# Redesigning a minibinder for a bacterial Zn-ribbon OB-fold protein, one round at a time

The target is a Zn-ribbon domain-containing OB-fold protein from bacteria, and the binder is an 89-residue minibinder.

Target sequence: MAVRFNQRYAQYFFEPVAESFEEEHWNAIKRRELVFQRCAKCETWLHPPRPMCYKCHSYDLEWVKSSGRGKIYSWVTFTREANPFYRIPYEVVLVEMDDEKGVRFISNMAEGNAEDLYIGMPVELVWVDVTKEQPLPMFRPAK

Starting binder sequence: GFAARVRRRLRRIFGSLPRGRVRSMADVELAVERELAADPDVDEAERRAVELIADYVAAVQLGLPYPAPRRSPGMTPEELIDRVLENLR

Here is the predicted structure of the unmutated complex.
């Protein structure tokens, strides 16, 4: 079941307000690139964005483009109105990223059927235009 | 049952936050890890549900554009938790 938007309710969509340490994440999204922080000192992956590495306290964080491949860690299918901009039914998924160890990324399924979802299911990044000016990184069954 | 256990853990998680407020996803994820580490008997289904719902509620409270834009002013974390639990599969 693919995520669909009810454009007459577009007023329920708000563009993100980024802190300085979050800016590149959202800038990259506007370029259709999914990026995550990695500590240059200890190589720990960080998401959501942070001003410093929580493990070694380094401020030397680099932004690394993701392949966008991952696996379903958990999901829920909304069958009742939670946000009128999102046409029901839709899925909220927590994706465990393949290459960014320890990163779990919350998003939606853009394609596929809810009844086919299972824990560990391979998924891949797909870009969905929520508004004319804001793509979002969502997921579909891999291949 | 299952939903009641998940609800109880999530109430503890969000109640443990500084001033009871969601200030970052990282604070919520740390609170989740602390809660789940305190109980070695939690099963995987319960763990996955708690992690998903905590991240969802935190994202909504922070106004992140996915998994849902914030337009539900006045919804407490408890109300959001209940909404998700009604849909959990």
């Amino acid at each position: 079941m693919a995520v669909r938007f009810n454009q007459r309710y577009a007023q329920y969509f708000f563009e993100p307000v980024a802190e300085s340490f979050e800016e590149e994440h959202w800038n990259a999204i506007k370029r259709r690139e999914l990026v995550f922080q990695r500590c240059a000192k200890c190589e720990t992956w960080l998401h959501p964005p942070r001003p410093m590495c929580y493990k070694c306290h380094s401020y030397d964080l680099e932004w690394v483009k993701s392949s966008g491949r991952g696996k379903i860690y958990s999901w829920v299918t909304f069958t009742r109105e939670a946000n009128p901009f999102y046409r029901i039914p839709y899925e909220v998924v927590l994706v465990e990223m393949d290459d960014e160890k320890g990163v779990r990324f919350i998003s939606n399924m853009a394609e596929g059927n809810a009844e086919d979802l299972y824990i560990g299911m391979p998924v891949e990044l797909v870009w969905v235009d929520v508004t004319k000016e804001q793509p979002l990184p969502m997921f579909r069954p891999a291949k | 049952g299952f939903a009641a256990r998940v609800r109880r853990r999530l109430r503890r998680i969000f109640g443990s936050l500084p001033r009871g407020r969601v200030r970052s996803m990282a604070d919520v994820e740390l609170a989740v890890e602390r809660e789940l580490a305190a109980d070695p008997d939690v099963d995987e289904a319960e763990r996955r549900a708690v992690e998903l719902i905590a991240d969802y509620v935190a994202a909504v409270q922070l106004g992140l554009p996915y998994p849902a834009p914030r337009r539900s002013p006045g919804m407490t974390p408890e109300e959001l938790i209940d909404r998700v639990l009604e849909n959990l599969r």

The binder settles over a patch of the target built mostly from strands. One stretch runs from Y73 to F78, another from Y90 to L94, and a third from R104 to N108. The helix residues H25, W26 and I29 flank them, with L136 and P137 close by and P48 and R50 in a loop at one edge.

Three parts of the starting binder do most of the touching. Its third helix lays R48, E51, L52, D55 and Y56 across the strands. The loop from P65 to P69 reaches W26, Y86, I106 and L136. Its last helix brings R83, V84, E86, N87 and L88 to V76, F78 and the loop after them. M25 and A26, on the second helix, meet P48 and R50.

Everything said here about structure or binding comes from computer prediction, not from experiment. Each round changes the incumbent, meaning the best design so far, and a new version takes over only if it is predicted to bind better.

## Round 1: R70P

Is R70P predicted to hurt the binder's binding? R70 sits in the binder's loop, where its long, charged side chain only grazes the target's Y12 and F14.

Result: No, it is predicted to help, and R70P becomes the incumbent. P70 now rests against the target's N83, while nearby Y66 loses its contact with I106 and P69 loses F13 and Y86. The contact list alone doesn't explain the gain. Proline is stiffer than arginine, so a steadier loop is one possible reason.

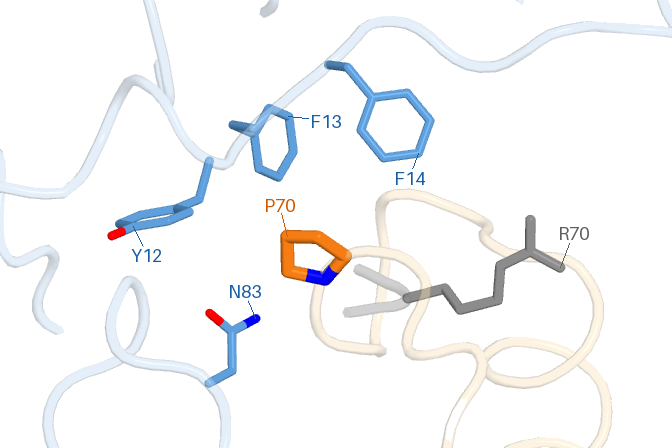
R70P in close-up, with the old side chain in gray, the new one in orange and target residues Y12, F13, F14 and N83 in blue. Dashes in these pictures mark polar contacts in a single prediction; the text goes by what most predictions agree on, which may be fewer bonds.

## Round 2: A26R + R71Y

Is the A26R + R71Y variant predicted to lose affinity for the target? A26, on the second helix, sits against the target's R50. R71, in the loop, has no steady contact.

Result: Yes, some affinity is predicted to be lost, and the incumbent stays. R26 still touches R50, Y71 picks up F14, and A68 gains contacts with Y86 and Y90, but L52 lets go of V92. Placing arginine beside the target's own arginine brings like charges together, which may contribute, though the two changes can't be separated.

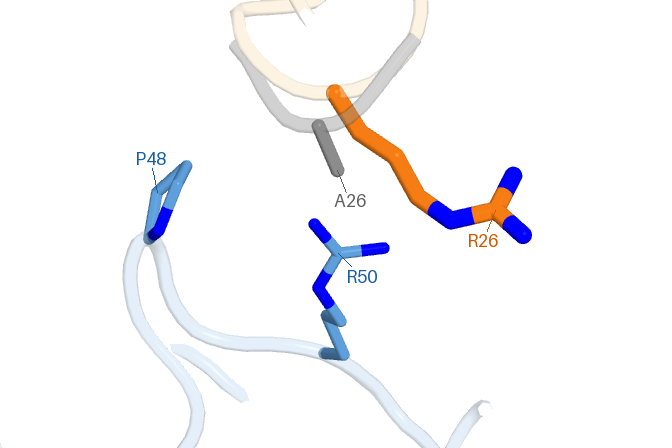
A26R from the paired change, shown with target residues P48 and R50.

## Round 3: A26W + P67L

Is the target predicted to be bound less tightly after A26W + P67L? A26 again starts out against R50. P67, in the binder's loop, packs against the target's V92, I106 and S107.

Result: No, about equally tightly by prediction, so the incumbent stays. W26 of the binder keeps R50 and adds Y54, while L67 merely brushes I106, S107 and N108. The broad tryptophan may make up for what the loop gives away, but only the pair was tested.

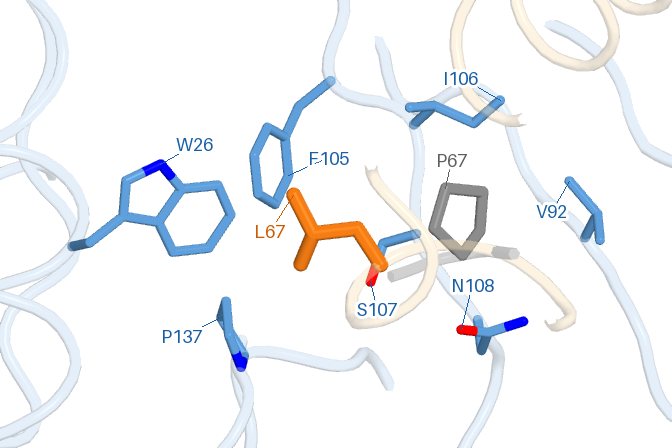
P67L from the paired change, with target residues W26, V92, F105, I106, S107, N108 and P137.

## Round 4: Y66I

Is Y66I predicted to hurt the binder's binding? Y66 is the busiest residue in the loop. It hydrogen-bonds to the target's H25 and packs against W26, I29, F105, L136 and P137.

Result: Yes, badly, according to the prediction, and the incumbent stays. I66 packs only on I106, and A26, L52 and D55 each lose a contact elsewhere. Isoleucine is greasy enough for this pocket, but it has neither an aromatic ring nor a hydroxyl, which probably accounts for much of the loss.

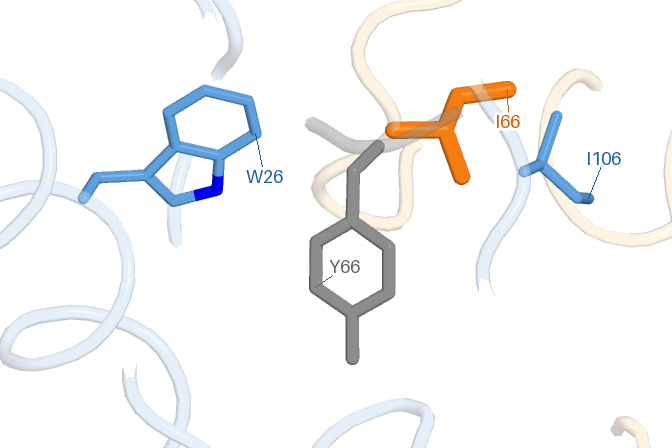
Y66I with target residues W26 and I106, the old binder laid onto the new pose.

## Round 5: A49T + P65L

Is the A49T + P65L variant predicted to lose affinity for the target? A49, on the third helix, just grazes S74. P65, at the start of the contacting loop, packs on the target's W26 and L136.

Result: Yes, affinity is predicted to drop, and the incumbent stays. The whole binder shifts on the target. L65 now meets I106 and S107 instead, T49 still only grazes S74, and Y66 loses its hydrogen bond to H25. Leucine is more flexible than proline, which may have let the loop move, but A49T could also share the blame.

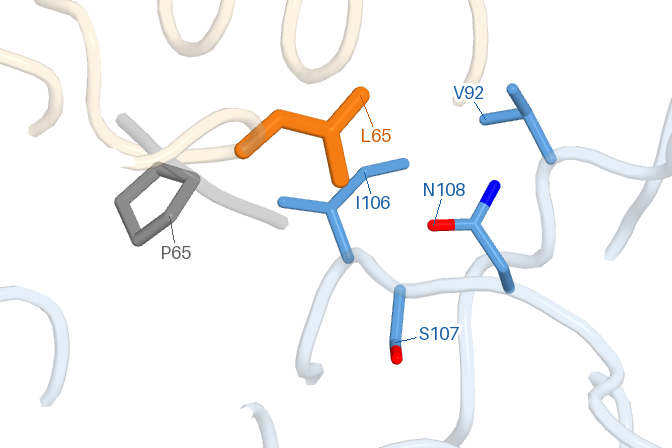
P65L from the paired change, with target residues V92, I106, S107 and N108, the old binder laid onto the new pose.

## Round 6: L52Q

Is the target predicted to be bound less tightly after L52Q? L52 is in the middle of the third helix, pressed against the target's S74, W75, V76, V92 and V93.

Result: Yes, far less tightly by prediction, and the incumbent stays. The model doesn't settle on a trustworthy placement for this variant, so its new contacts can't be read. Glutamine is close to leucine in size but polar, and a polar group facing valines and a tryptophan is the likely problem.

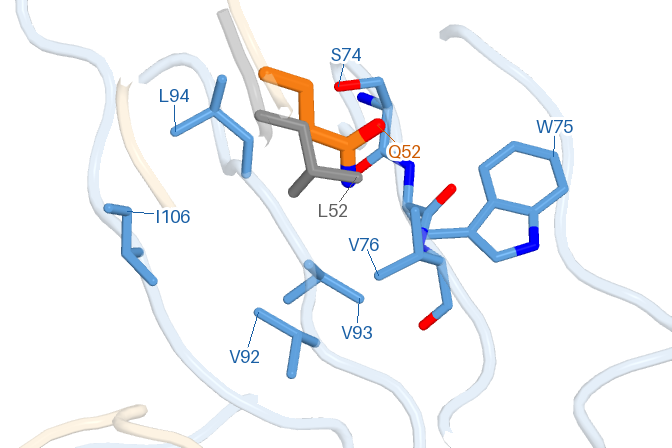
L52Q with target residues S74, W75, V76, V92, V93, L94 and I106.

## Round 7: R83L + V84A

Is R83L + V84A predicted to hurt the binder's binding? Both residues are on the last helix. R83 skims F78, E81 and A82, while V84 packs on the target's V76 and F78.

Result: No, the pair is predicted to help, and it becomes the incumbent, on top of R70P. L83 now packs firmly on F78, A84 only skims V76 and F78, and L64 in the loop gains W26. A greasy leucine suits the aromatic F78 better than a charged arginine does, a plausible reason for the gain, although neither change was tried alone.

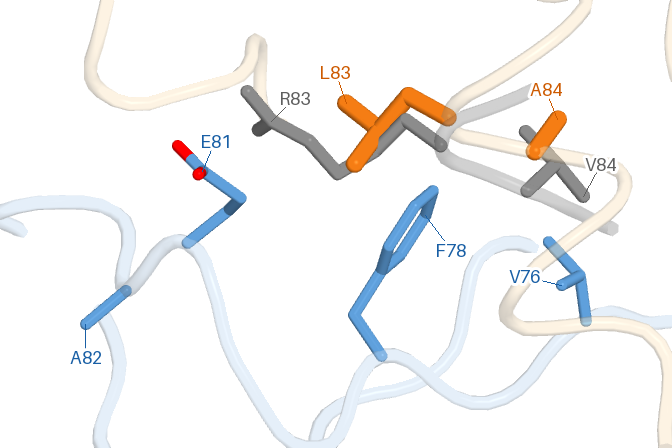
R83L + V84A with target residues V76, F78, E81 and A82.

## Round 8: P67L + P69V

Is the P67L + P69V variant predicted to lose affinity for the target? P67 packs on V92, I106 and S107, and P69, two residues along the same loop, lightly touches Y90.

Result: Yes, a great deal of affinity is predicted to go, and the incumbent stays. L67 keeps only I106, and V69 just brushes Y86. L64 loses W26 and Y66 loses L136, despite new contacts from P70, R71 and N87. Swapping out two stiff prolines may loosen the loop, though the pair doesn't show which one matters more.

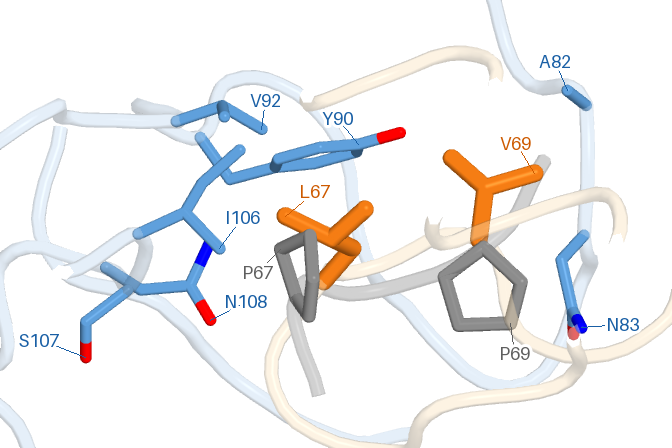
P67L + P69V with target residues A82, N83, Y90, V92, I106, S107 and N108.

## Round 9: Y66P

Is the target predicted to be bound less tightly after Y66P? The incumbent's Y66 still bonds to H25 and packs on W26, I29, F105, L136 and P137.

Result: Yes, much less tightly by prediction, and the incumbent stays. P66 holds on to L136 alone, and neighboring P67 loses S107. Proline is small beside tyrosine and, like isoleucine, offers no ring or hydroxyl to replace what was there, so the same explanation probably applies.

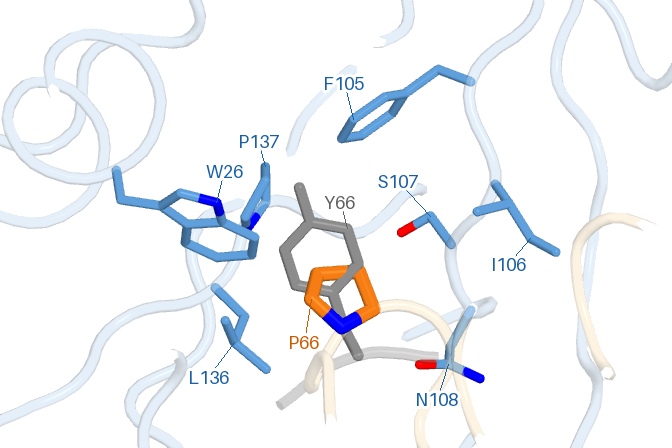
Y66P with target residues W26, F105, I106, S107, N108, L136 and P137.

## Round 10: A68P

Is A68P predicted to hurt the binder's binding? A68 is a small loop residue that packs on the target's Y86, and its backbone hydrogen-bonds to N108.

Result: Yes, severely, by prediction, and the incumbent stays. P68 hardly touches I106, and both original contacts are gone. P70, R71 and N87 gain contacts, but L88 loses V76. Proline's backbone is less able to hydrogen-bond than alanine's, so the missing link to N108 is a likely cause.

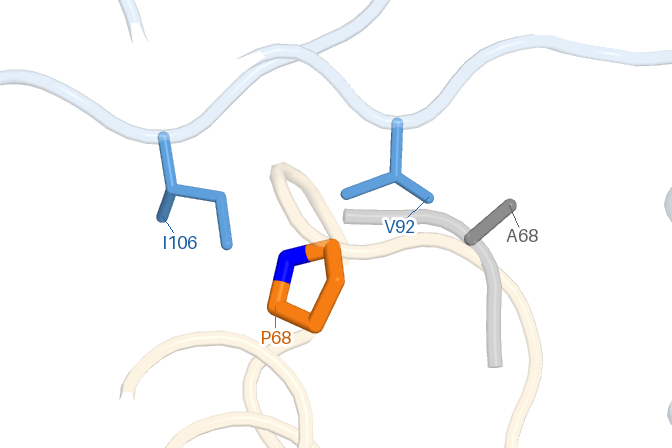
A68P with target residues V92 and I106, the old binder laid onto the new pose.

## Round 11: Y56F + A68P

Is the Y56F + A68P variant predicted to lose affinity for the target? Y56, on the third helix, packs on the target's F78 and V92. A68 has its contact with Y86 and its backbone bond to N108.

Result: Yes, heavily, by prediction, and the incumbent stays. F56 keeps both of its contacts. P68 touches Y86 and Y90 but again lacks the bond to N108. Since A68P did similar damage alone, it probably explains most of the loss here.

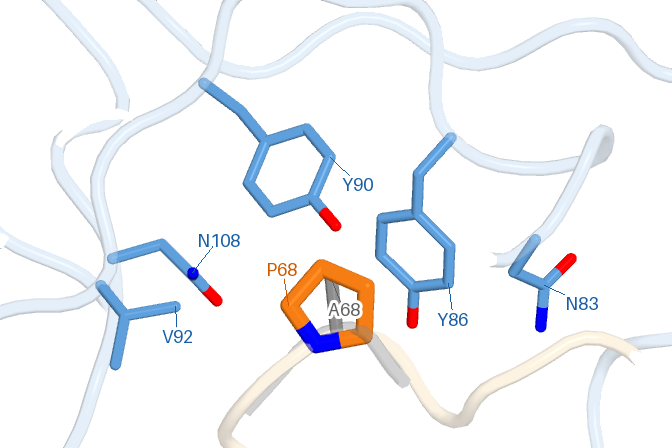
A68P from the paired change, with target residues N83, Y86, Y90, V92 and N108.

## Round 12: E29D

Is the target predicted to be bound less tightly after E29D? E29, on the second helix, rests against the target's P48.

Result: Yes, less tightly by prediction, and the incumbent stays. D29 still packs on P48, and R71 even gains contacts with A82 and P84. Aspartate has the same charge on a shorter side chain, but nothing in the contacts explains the drop.

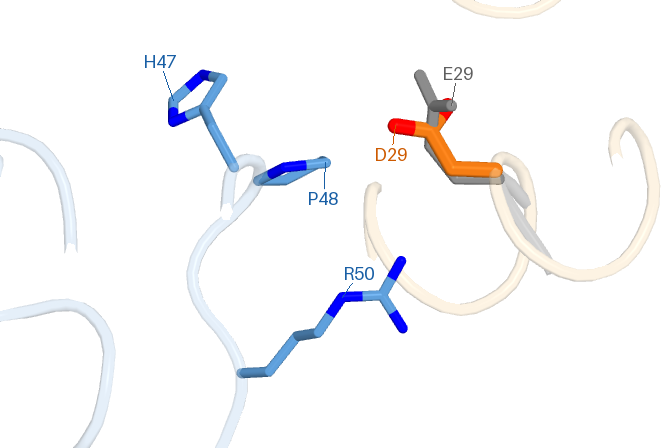
E29D with target residues H47, P48 and R50.

## Round 13: R71D

Is R71D predicted to hurt the binder's binding? R71, in the loop, barely reaches the target's E81.

Result: No, predicted binding is essentially unchanged, and the incumbent stays. D71 makes only glancing contact with R8, E81, A82 and N83. Even a reversal of charge seems to matter little here, probably because the side chain has no firm partner either way.

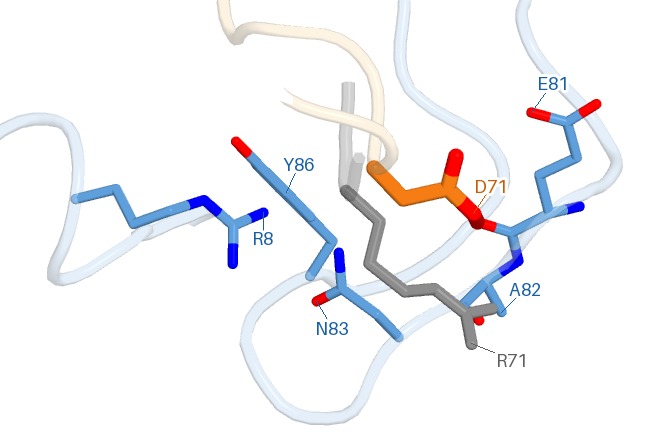
R71D with target residues R8, E81, A82, N83 and Y86.

## Round 14: A45D + Y66P

Is the A45D + Y66P variant predicted to lose affinity for the target? A45, on the third helix, has no steady contact with the target. Y66 has its full set, from H25 to P137.

Result: Yes, the predicted loss is large, and the incumbent stays. D45 remains clear of the target, while P66 touches only S107 and L136. Losing the tyrosine is the likely cause, since Y66P alone fared just as badly.

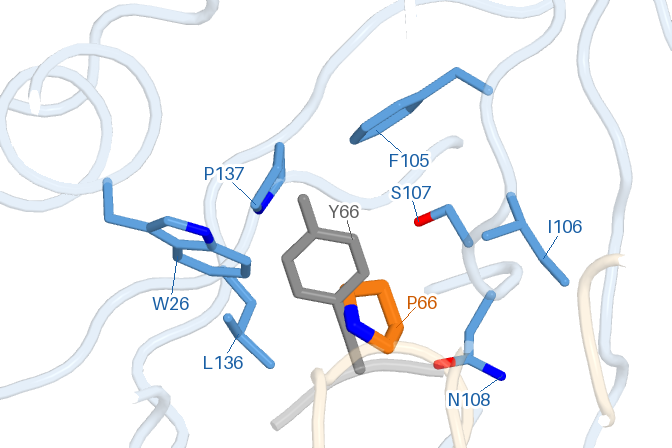
Y66P from the paired change, with target residues W26, F105, I106, S107, N108, L136 and P137.

## Round 15: E29D + Y56F

Is the target predicted to be bound less tightly after E29D + Y56F? E29 packs on P48, and Y56 packs on F78 and V92.

Result: No, about equally tightly by prediction, so the incumbent stays. D29 keeps P48 and adds a salt bridge with the target's R50, and F56 keeps both of its contacts. Against that, E51, N87 and L88 each lose one. The new charge pairing may offset those losses, but the contacts don't settle it.

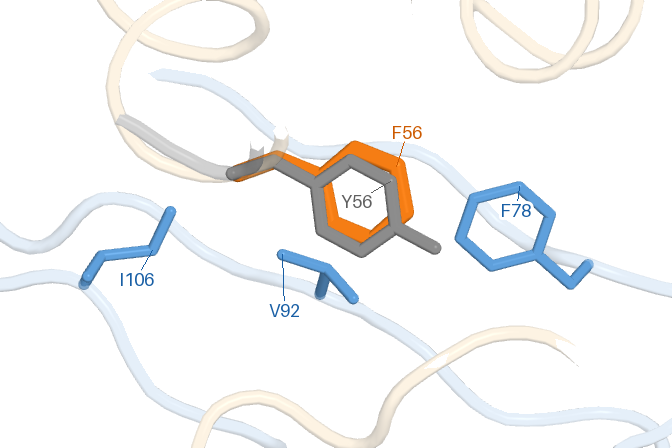
Y56F from the paired change, with target residues F78, V92 and I106.

## Round 16: D43S + A68P

Is D43S + A68P predicted to hurt the binder's binding? D43 is in a loop away from the target. A68 is the residue with the backbone bond to N108.

Result: Yes, by a wide margin in the prediction, and the incumbent stays. S43 touches nothing steadily. P68 packs on N83, Y86 and Y90, yet the N108 bond is missing once more, which probably outweighs the added packing.

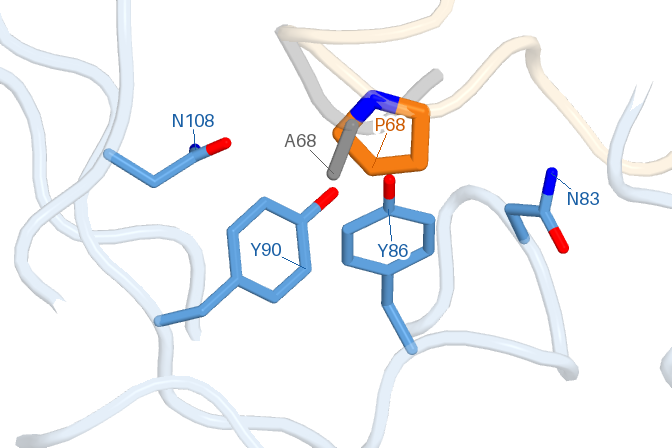
A68P from the paired change, with target residues N83, Y86, Y90 and N108.

## Round 17: P67L + S72A

Is the P67L + S72A variant predicted to lose affinity for the target? P67 packs on V92, I106 and S107, while S72, further along the loop, has no steady contact.

Result: Yes, some affinity is predicted to be lost, and the incumbent stays. L67 keeps all three contacts and A72 still has none, but Y66 loses its bond to H25 and its packing on I29 and F105. That weakened tyrosine is the likeliest reason, though which change disturbs it isn't clear.

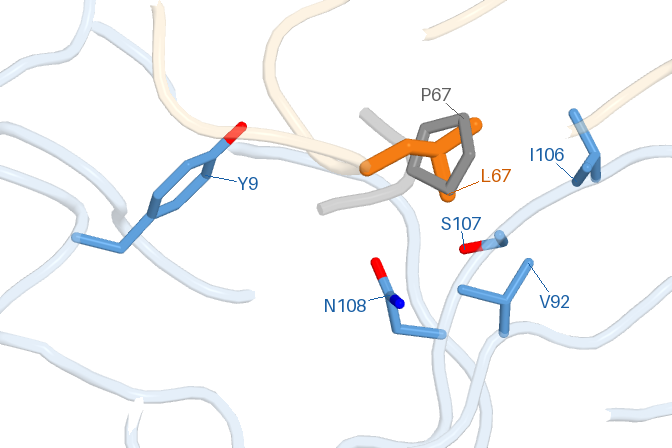
P67L from the paired change, with target residues Y9, V92, I106, S107 and N108.

## The best design

The incumbent after the last round is the starting binder with R70P, R83L and V84A. It is predicted to bind far better than the start, in a confidently modelled pose.

Final binder sequence: GFAARVRRRLRRIFGSLPRGRVRSMADVELAVERELAADPDVDEAERRAVELIADYVAAVQLGLPYPAPPRSPGMTPEELIDLALENLR

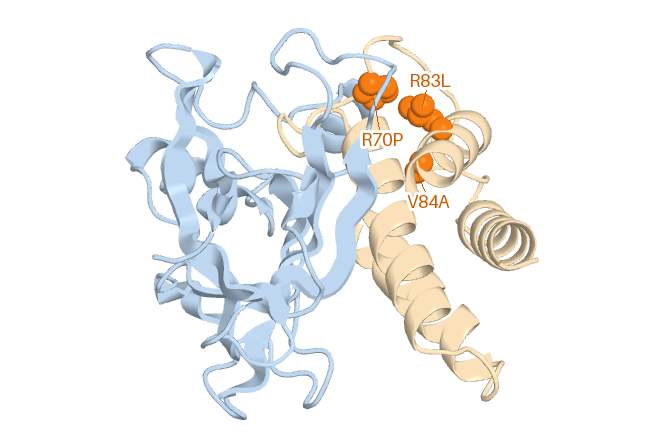
The whole final complex, target in pale blue and binder in pale orange, with the side chains that differ from the start as orange spheres.

## What this target wants from a binder

The predictions favor a large aromatic residue with a hydroxyl at position 66, where the binder meets H25, W26, I29, F105, L136 and P137. Isoleucine and proline both fall far short there.

Position 52 favors a greasy side chain against the strands around W75, V76 and V92, and polar glutamine is best avoided. On the last helix, leucine at 83 looks well matched to F78, though it was only tested together with V84A.

Position 68 favors a small residue whose backbone can bond to N108. Proline there is predicted to be costly every time, even when it gains other contacts. Proline at 70, by contrast, is favored, so what matters is where the loop is stiff. The native prolines at 65, 67 and 69 look worth keeping, with less certainty: their replacements were only tried in pairs, and one pair containing P67L came out even.

Around the edges, the evidence is thinner. E29 looks better left alone, although E29D was neutral alongside Y56F. Position 71 tolerates a change of charge, so it is a poor place to look for large gains. R48, E51 and E86 make hydrogen bonds or salt bridges with Y73, R104 and R80, but they were never changed, so their importance is expected rather than tested.